How can a helical binder cover exposed nonpolar side chains while accommodating the acidic and basic groups around them? That is the problem at this site on a glutaredoxin-like protein from Auchenorrhyncha, approached here with a 67-residue minibinder.

Target sequence: MEEKPKGLPRLKLYTKDPCPLCDELKEQLAPYQDRLQIVPVDITAPENSQYRKLYRYEIPVVFLEDRFVCKHRLDVSALERRLSQLEALQ

Starting binder: QKSFEEKLIEFIEKAIEQFKNYVKLAIRKYERNGEESFEEVLEEVMKEFAEMLAEEIEWFLEELAEQ

Backbone model:
């Protein structure tokens, strides 16, 4: 039925369950679903072991188009700056 | 090239940073929702943090055992 718009900037959210900080950040990202392709990456999943080693003490960690944006809590100013720049290039 | 001491200090520093982050989370949750006392909100958040910390300790111990 519903398909995510292709071509939206990809935001990777490194996360796990349980993670209350991750849950708060996910909630803050909900209004961005029309502007971002949000890709959660569960660091405890077997296929993501390299990210577990990198981020296990740092989650949640956010990258936008493979560039670091913030960790622990959403930095809305940083996200909006980078997202607006990407949107303007179209 | 991290020594045992450096790994331990780094783990402790990360744990302290996360503790602060979870206290700040409790404050934000309390400010958004005034139905519970701050003590009730903090207790809930700290229980979840304690569960996460236990997992992180296990991961740290596994890392040490790999040496």
């Amino acid at each position: 039925m519903e398909e995510k718009p292709k071509g939206l900037p990809r935001l990777k959210l490194y996360t796990k369950d349980p993670c209350p900080l991750c849950d708060e950040l996910k909630e803050q990202l909900a209004p961005y679903q029309d502007r971002l392709q949000i890709v959660p990456v569960d660091i405890t999943a077997p296929e993501n072991s390299q990210y577990r080693k990198l981020y296990r003490y740092e989650i949640p960690v956010v990258f936008l188009e493979d560039r670091f944006v913030c960790k622990h809590r959403l930095d809305v100013s940083a996200l909006e700056r980078r997202l607006s720049q990407l949107e303007a290039l179209q | 090239q991290k020594s045992f001491e450096e790994k331990l200090i780094e783990f402790i520093e990360k744990a302290i940073e996360q503790f602060k982050n979870y206290v700040k989370l409790a404050i934000r949750k309390y400010e958004r929702n005034g139905e519970e006392s701050f003590e009730e909100v903090l207790e809930e958040v700290m229980k979840e943090f304690a569960e996460m910390l236990a997992e992180e300790i296990e991961w740290f111990l596994e890392e040490l055992a790999e040496q």

All structures and binding outcomes here are computed predictions, with no measurements behind them. Substitutions are always in the binder, and each design is built on the current lead, initially the starting binder.

## Design 1

Gln18 hydrogen-bonds to the backbone of target Ile59. Tyr22 does likewise with target Leu21 while covering it and Pro20, and Lys24 has no lasting partner. Which way would Q18R, Y22F and K24F move predicted binding?

Upward, making this the current lead. Arg18 meets target Leu21, Tyr57 and His72 and hydrogen-bonds to the Tyr57 backbone. Phe22 keeps the packing without the hydroxyl, and Phe24 reaches target Arg73. Broader coverage may explain the gain, though no substitution can be singled out.

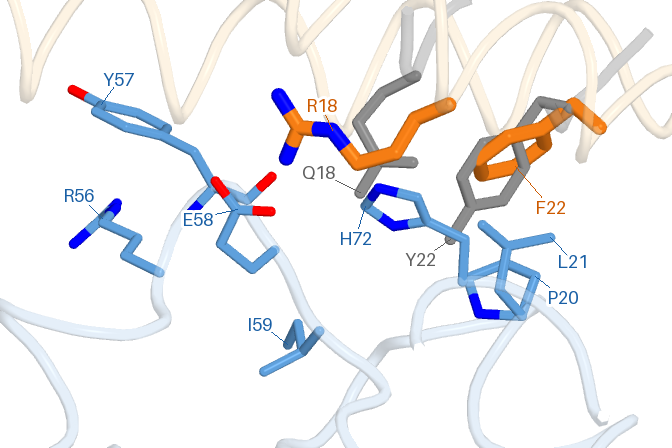
Q18R and Y22F near target Pro20, Leu21, Tyr57 and His72, with old side chains gray, new ones orange and target residues blue. Each close-up shows one of several predicted models, with close polar atoms joined by dashes; only those that persist from model to model count as bonds in the text.

## Design 2

Lys14 pairs with target Glu58 and, like Glu56, touches target Tyr57; Phe22 covers target Pro20 and Leu21. Would we regret ordering K14N, F22L and E56W?

Probably: predicted binding is far worse, with no reliable placement of the binder. Losing a salt bridge while adding bulk nearby may contribute.

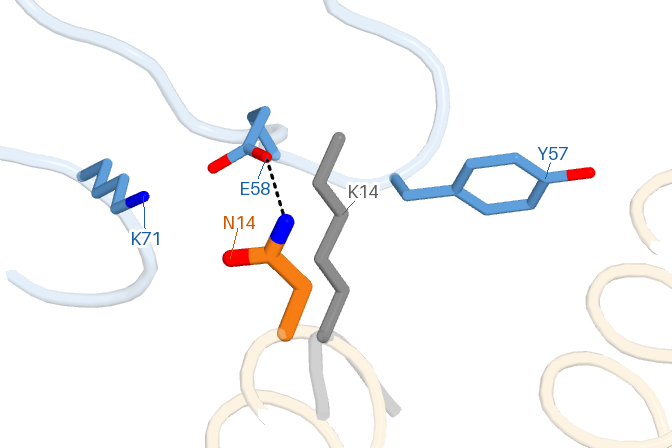
K14N near target Tyr57, Glu58 and Lys71.

## Design 3

Arg18 and Asn21 both touch target Leu21 and His72. Is the R18A, N21R variant a downgrade?

Yes, a large predicted downgrade, and its docking is uncertain. Arginine at 21 may be too long for asparagine's space.

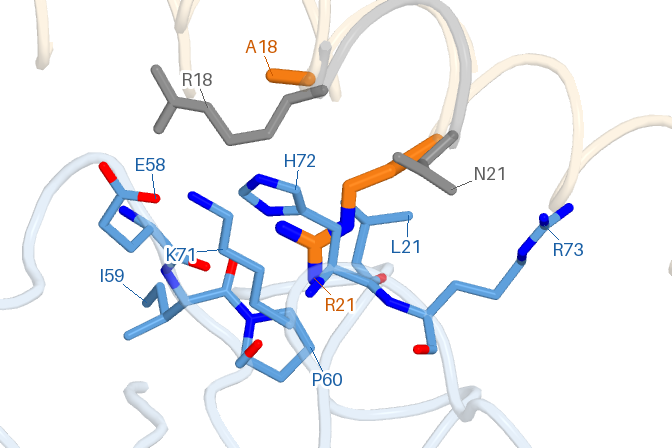
N21R and R18A overlaid on the earlier pose, near target Leu21, His72 and Arg73.

## Design 4

Glu48 touches target Pro20, Glu55 pairs with target Lys16, and Glu56 lies against target Tyr57. Are E48K, E55D and E56K an improvement or a regression?

A severe predicted regression, without a trustworthy complex. The charge reversals plausibly make helix 2 less suited to the target's basic residues.

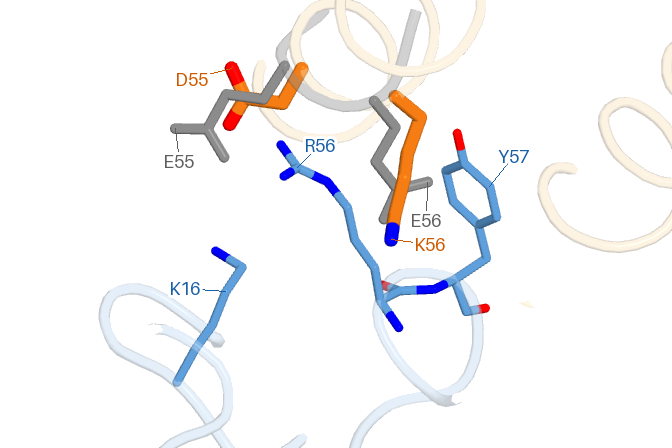
E56K and E55D overlaid on the earlier pose, near target Lys16, Arg56 and Tyr57.

## Design 5

Phe11 rests against target Tyr57, while Phe22 and Leu25 cover target Pro20 and Leu21. How would you characterise binding after F11D, F22Y and L25M?

Greatly impaired in the prediction, with no dependable arrangement. Putting a charge in place of an aromatic contact is one possible cause.

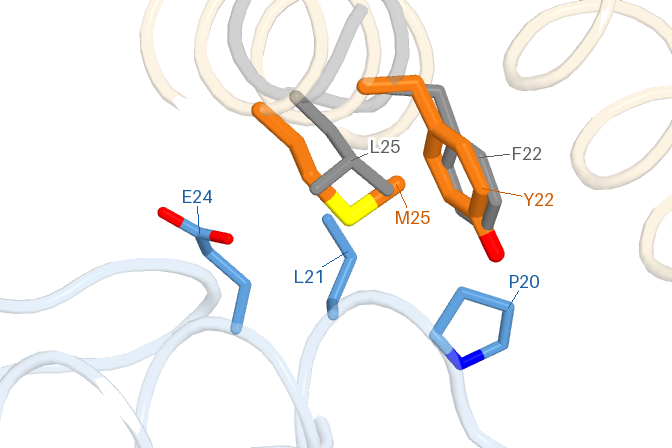
L25M and F22Y beside target Pro20, Leu21 and Glu24.

## Design 6

Phe22 and Glu48 share target Pro20, and Glu56 touches target Tyr57. Where, if anywhere, would F22Y, E48Q and E56Q move binding?

Predicted binding stays about level, and the current lead stands. The packing persists, and Gln56 adds a hydrogen bond to the backbone of target Arg56. Similar shapes seem tolerated, even without these two negative charges.

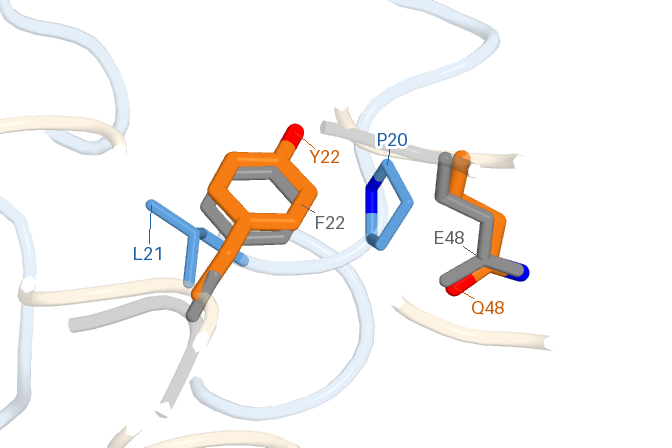
F22Y and E48Q beside target Pro20 and Leu21.

## Design 7

Arg18 bonds to the backbone of target Tyr57, Phe22 covers target Pro20 and Leu21, and Arg28 pairs with target Glu24. Would R18L, F22Y and R28K be an order to regret?

Probably, as modelled binding falls sharply. Tyr22 keeps its packing, but Leu18 only grazes target Leu21, and Lys28 loses the salt bridge. Binder Phe60 also loses a backbone hydrogen bond with target Tyr57. These losses may add up.

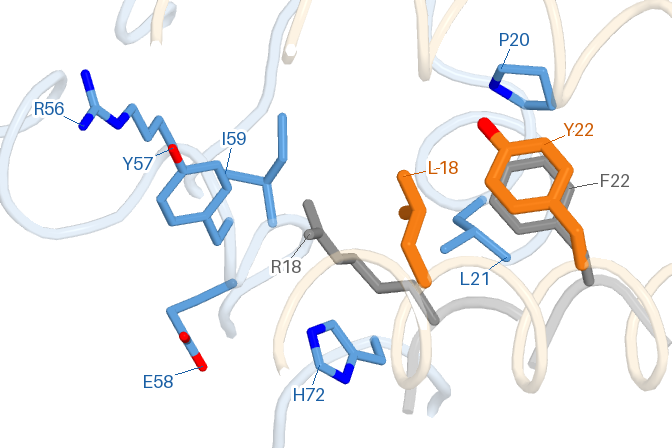
R18L and F22Y near target Pro20, Leu21 and Tyr57.

## Design 8

Leu25 contacts target Pro20, Leu21 and Glu24; Glu55 pairs with target Lys16; Glu63 brushes target Tyr57. Should L25P, E55W and E63L count as a downgrade?

Yes, a steep one in predicted binding, leaving the contacts unclear. Proline probably disturbs helix 1, and tryptophan cannot replace a salt bridge.

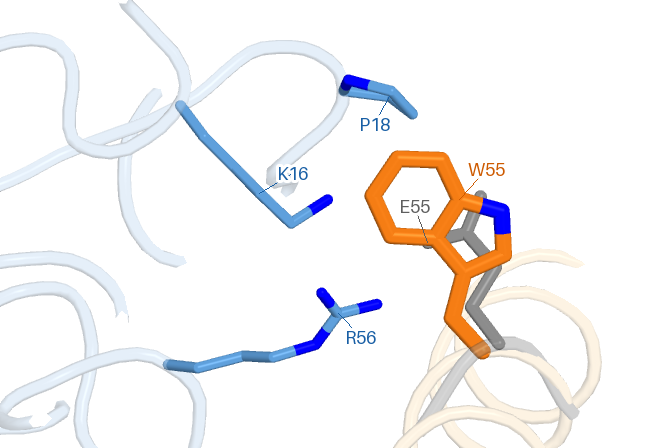
E55W overlaid on the earlier pose, near target Lys16, Pro18 and Arg56.

## Design 9

Arg32 pairs with target Glu24 and Glu27, Glu48 touches target Pro20, and Trp59 lies against target Arg56 and Tyr57. Do R32Y, E48I and W59E bring progress or regression?

A large computed regression, with no settled binding mode. Giving up both salt bridges and aromatic packing may be responsible.

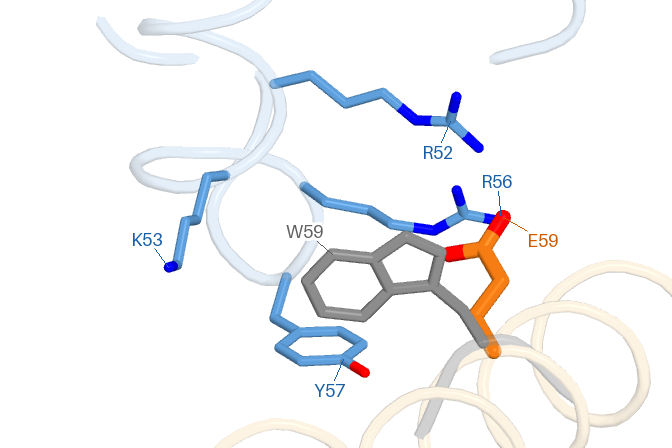
W59E overlaid on the earlier pose, near target Arg56 and Tyr57.

## Design 10

Phe11 and Glu56 contact target Tyr57, and Glu55 pairs with target Lys16. What becomes of binding with F11Y, E55S and E56R?

It is predicted to be badly impaired, and the binder's position is uncertain. Removing acids and adding arginine may disfavor this basic patch.

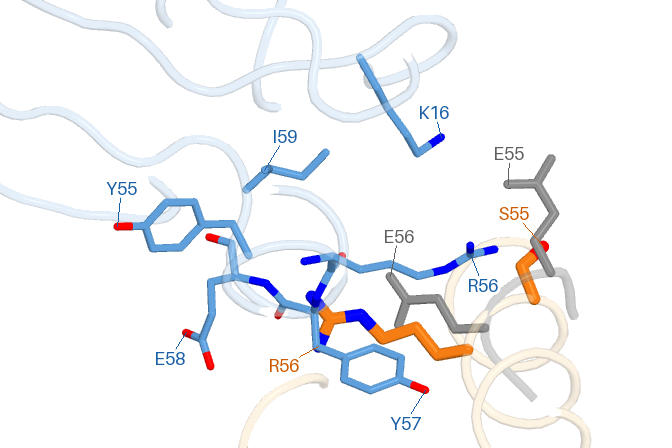
E56R and E55S overlaid on the earlier pose, near target Lys16, Arg56 and Tyr57.

## Design 11

Phe22 covers target Pro20 and Leu21, while Glu55 pairs with target Lys16. In what direction would F22Y and E55L shift binding?

Downward, by prediction. Tyr22 preserves the packing, but Leu55 hardly reaches target Lys16. Since design 6 tolerates Tyr22, the missing salt bridge is the likelier cause.

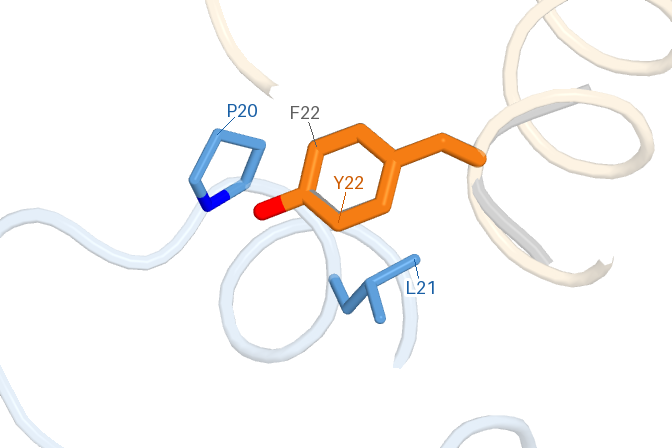
F22Y beside target Pro20 and Leu21.

## Design 12

Arg18 and Leu25 share target Leu21, and Glu63 skims target Tyr57. Would we be sorry to order R18T, L25V and E63N?

Probably: expected binding is much worse, and no convincing complex emerges. Threonine and valine are shorter than the residues they replace, so together they may loosen packing.

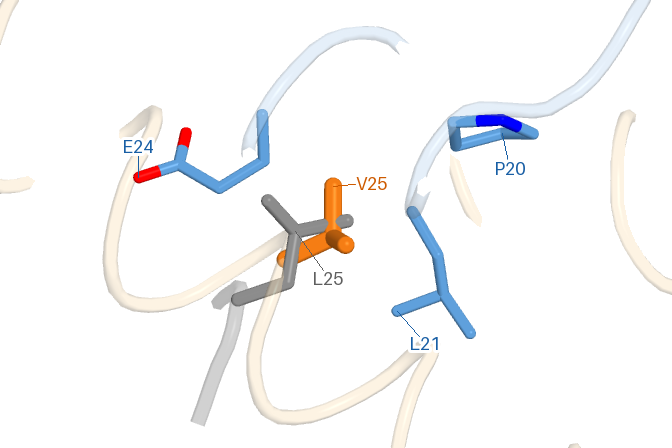
L25V beside target Pro20, Leu21 and Glu24.

## Design 13

Glu56 rests against target Tyr57, which Glu63 only brushes. Is the E56H, E63D variant a downgrade?

No, a predicted upgrade, and it becomes the current lead. His56 keeps the tyrosine contact, Asp63 forms salt bridges with target Lys53 and Arg56, and binder Glu66 also pairs with that lysine. The shorter acid may position its charge better, though His56 could contribute.

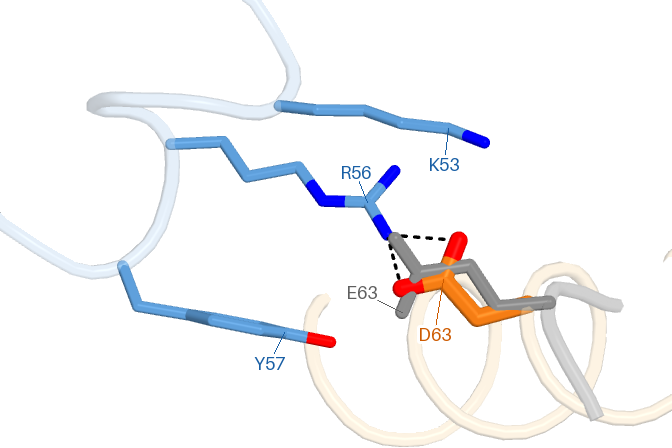
E63D near target Lys53, Arg56 and Tyr57.

## Design 14

Glu17 touches target His72, while Phe22 and Glu48 meet target Pro20. Do E17D, F22N and E48P improve binding or set it back?

Predicted binding suffers a major setback, with the geometry unresolved. Asparagine probably covers the nonpolar patch poorly, and proline may distort helix 2.

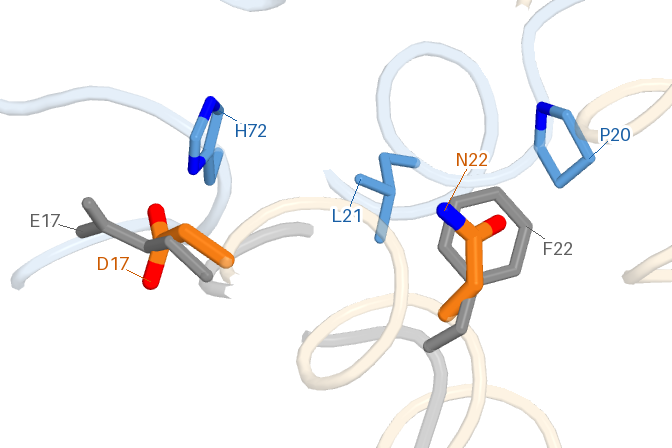
F22N and E17D near target Pro20, Leu21 and His72.

## Design 15

Arg18 now hydrogen-bonds to the backbones of target Tyr57 and Ile59. Phe19 has no persistent target contact, and Trp59 meets target Lys16, Arg56 and Tyr57. How does binding fare with R18V, F19L and W59Y?

It improves in the prediction, and all three substitutions enter the current lead. Val18 makes only glancing contacts, Leu19 no steady ones, and Tyr59 stays against target Arg56 and Tyr57. Binder His56 gains a hydrogen bond to the backbone of target Arg56, Glu62 pairs with that arginine, and Asp63 hydrogen-bonds to target Tyr57.

A better seating of helix 2 may outweigh the losses, which include Arg18's bonds and the salt bridges from Lys14 to target Glu58 and Asp63 to target Lys53.

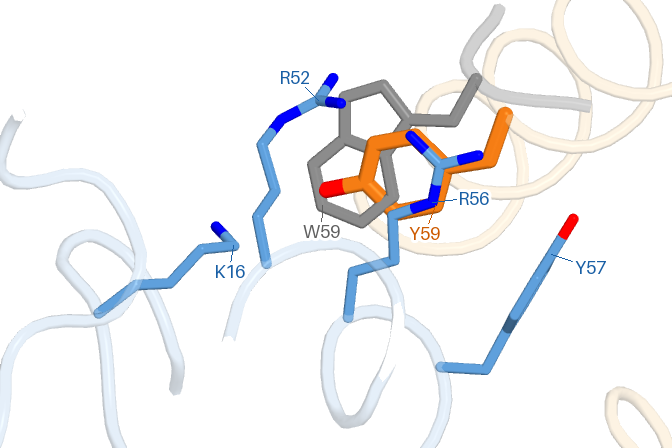
W59Y near target Lys16, Arg52, Arg56 and Tyr57.

## Design 16

Tyr59 lies against target Arg56 and Tyr57, and Glu66 pairs with target Lys53. Which way would Y59R and E66F take binding?

Far downward, as modelled. Arg59 puts positive charge beside target Arg56, Phe66 finds no stable partner, and binder Glu62 loses its bridges to target Arg52 and Arg56. Repulsion and lost pairing probably combine.

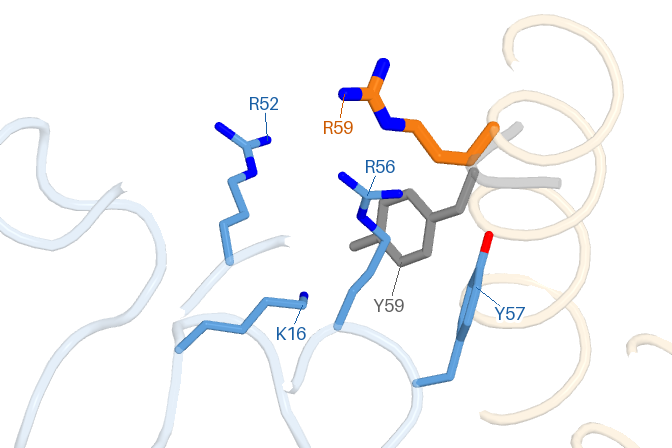
Y59R near target Arg52, Arg56 and Tyr57.

## Design 17

Val18 lightly touches target Leu21, Tyr57 and His72, Phe22 covers target Pro20 and Leu21, and Val45 has no regular target partner. Would we regret V18R, F22Y and V45A?

Probably; predicted binding worsens. Tyr22 packs as before and Arg18 regains its bond to the target Tyr57 backbone, but binder His56 loses its bond to target Arg56. The mixed contact changes offer no clear explanation.

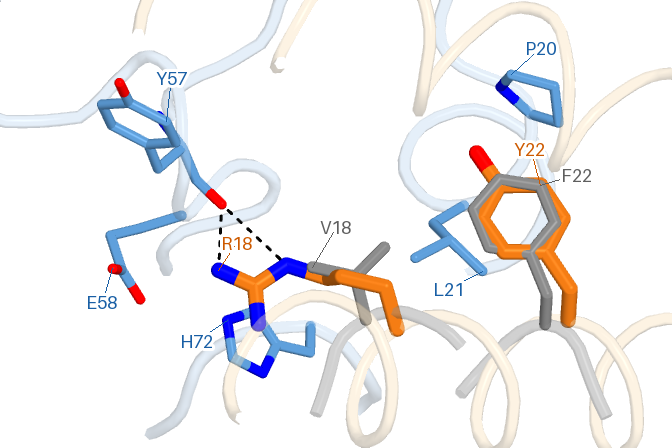
V18R and F22Y near target Pro20, Leu21, Tyr57 and His72.

## Design 18

Arg28 and Arg32 pair with target Glu24, and Glu66 with target Lys53. Should we consider R28F, R32K and E66D a downgrade?

Yes, a predicted downgrade. Lys32 and Asp66 maintain salt bridges, but Phe28 merely grazes target Glu24, and binder Asp63 loses its hydrogen bond to target Tyr57. Those losses may explain the decline.

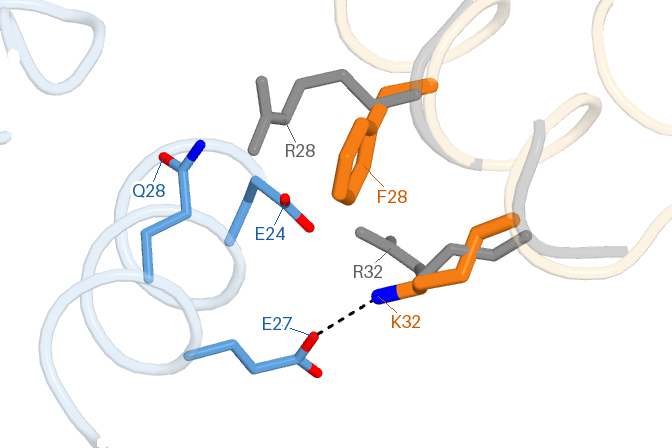
R28F and R32K near target Glu24, Glu27 and Gln28.

## What this target wants

Design 15 is the best overall, with far better predicted binding than the start. It carries Q18V, F19L, Y22F, K24F, E56H, W59Y and E63D.

Final binder: QKSFEEKLIEFIEKAIEVLKNFVFLAIRKYERNGEESFEEVLEEVMKEFAEMLAEHIEYFLEDLAEQ

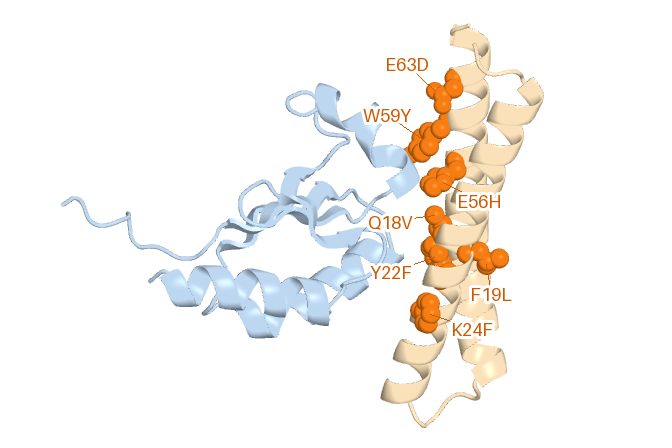
The final complex, with the target pale blue, the binder pale orange and side chains that differ from the start as orange spheres.

On helix 1, the predictions favor nonpolar Phe22 and Leu25 over target Pro20 and Leu21, Phe11 against target Tyr57, and Phe24 against target Arg73. Compact Asn21 fits beside target His72, while Arg28 and Arg32 complement target Glu24. Position 18 need not be arginine, although smaller residues succeed in only one of the combinations tried.

On helix 2, they favor His56 and Tyr59 rings against target Arg56 and Tyr57, with acids at 55, 62, 63 and 66 facing target Lys16, Arg52, Lys53 and Arg56. They discourage added positive charge on this face, prolines within the helices, lost charge pairs at 28 or 55, and small polar replacements for the aromatic contacts. Because substitutions come in groups, each single-position preference remains an inference.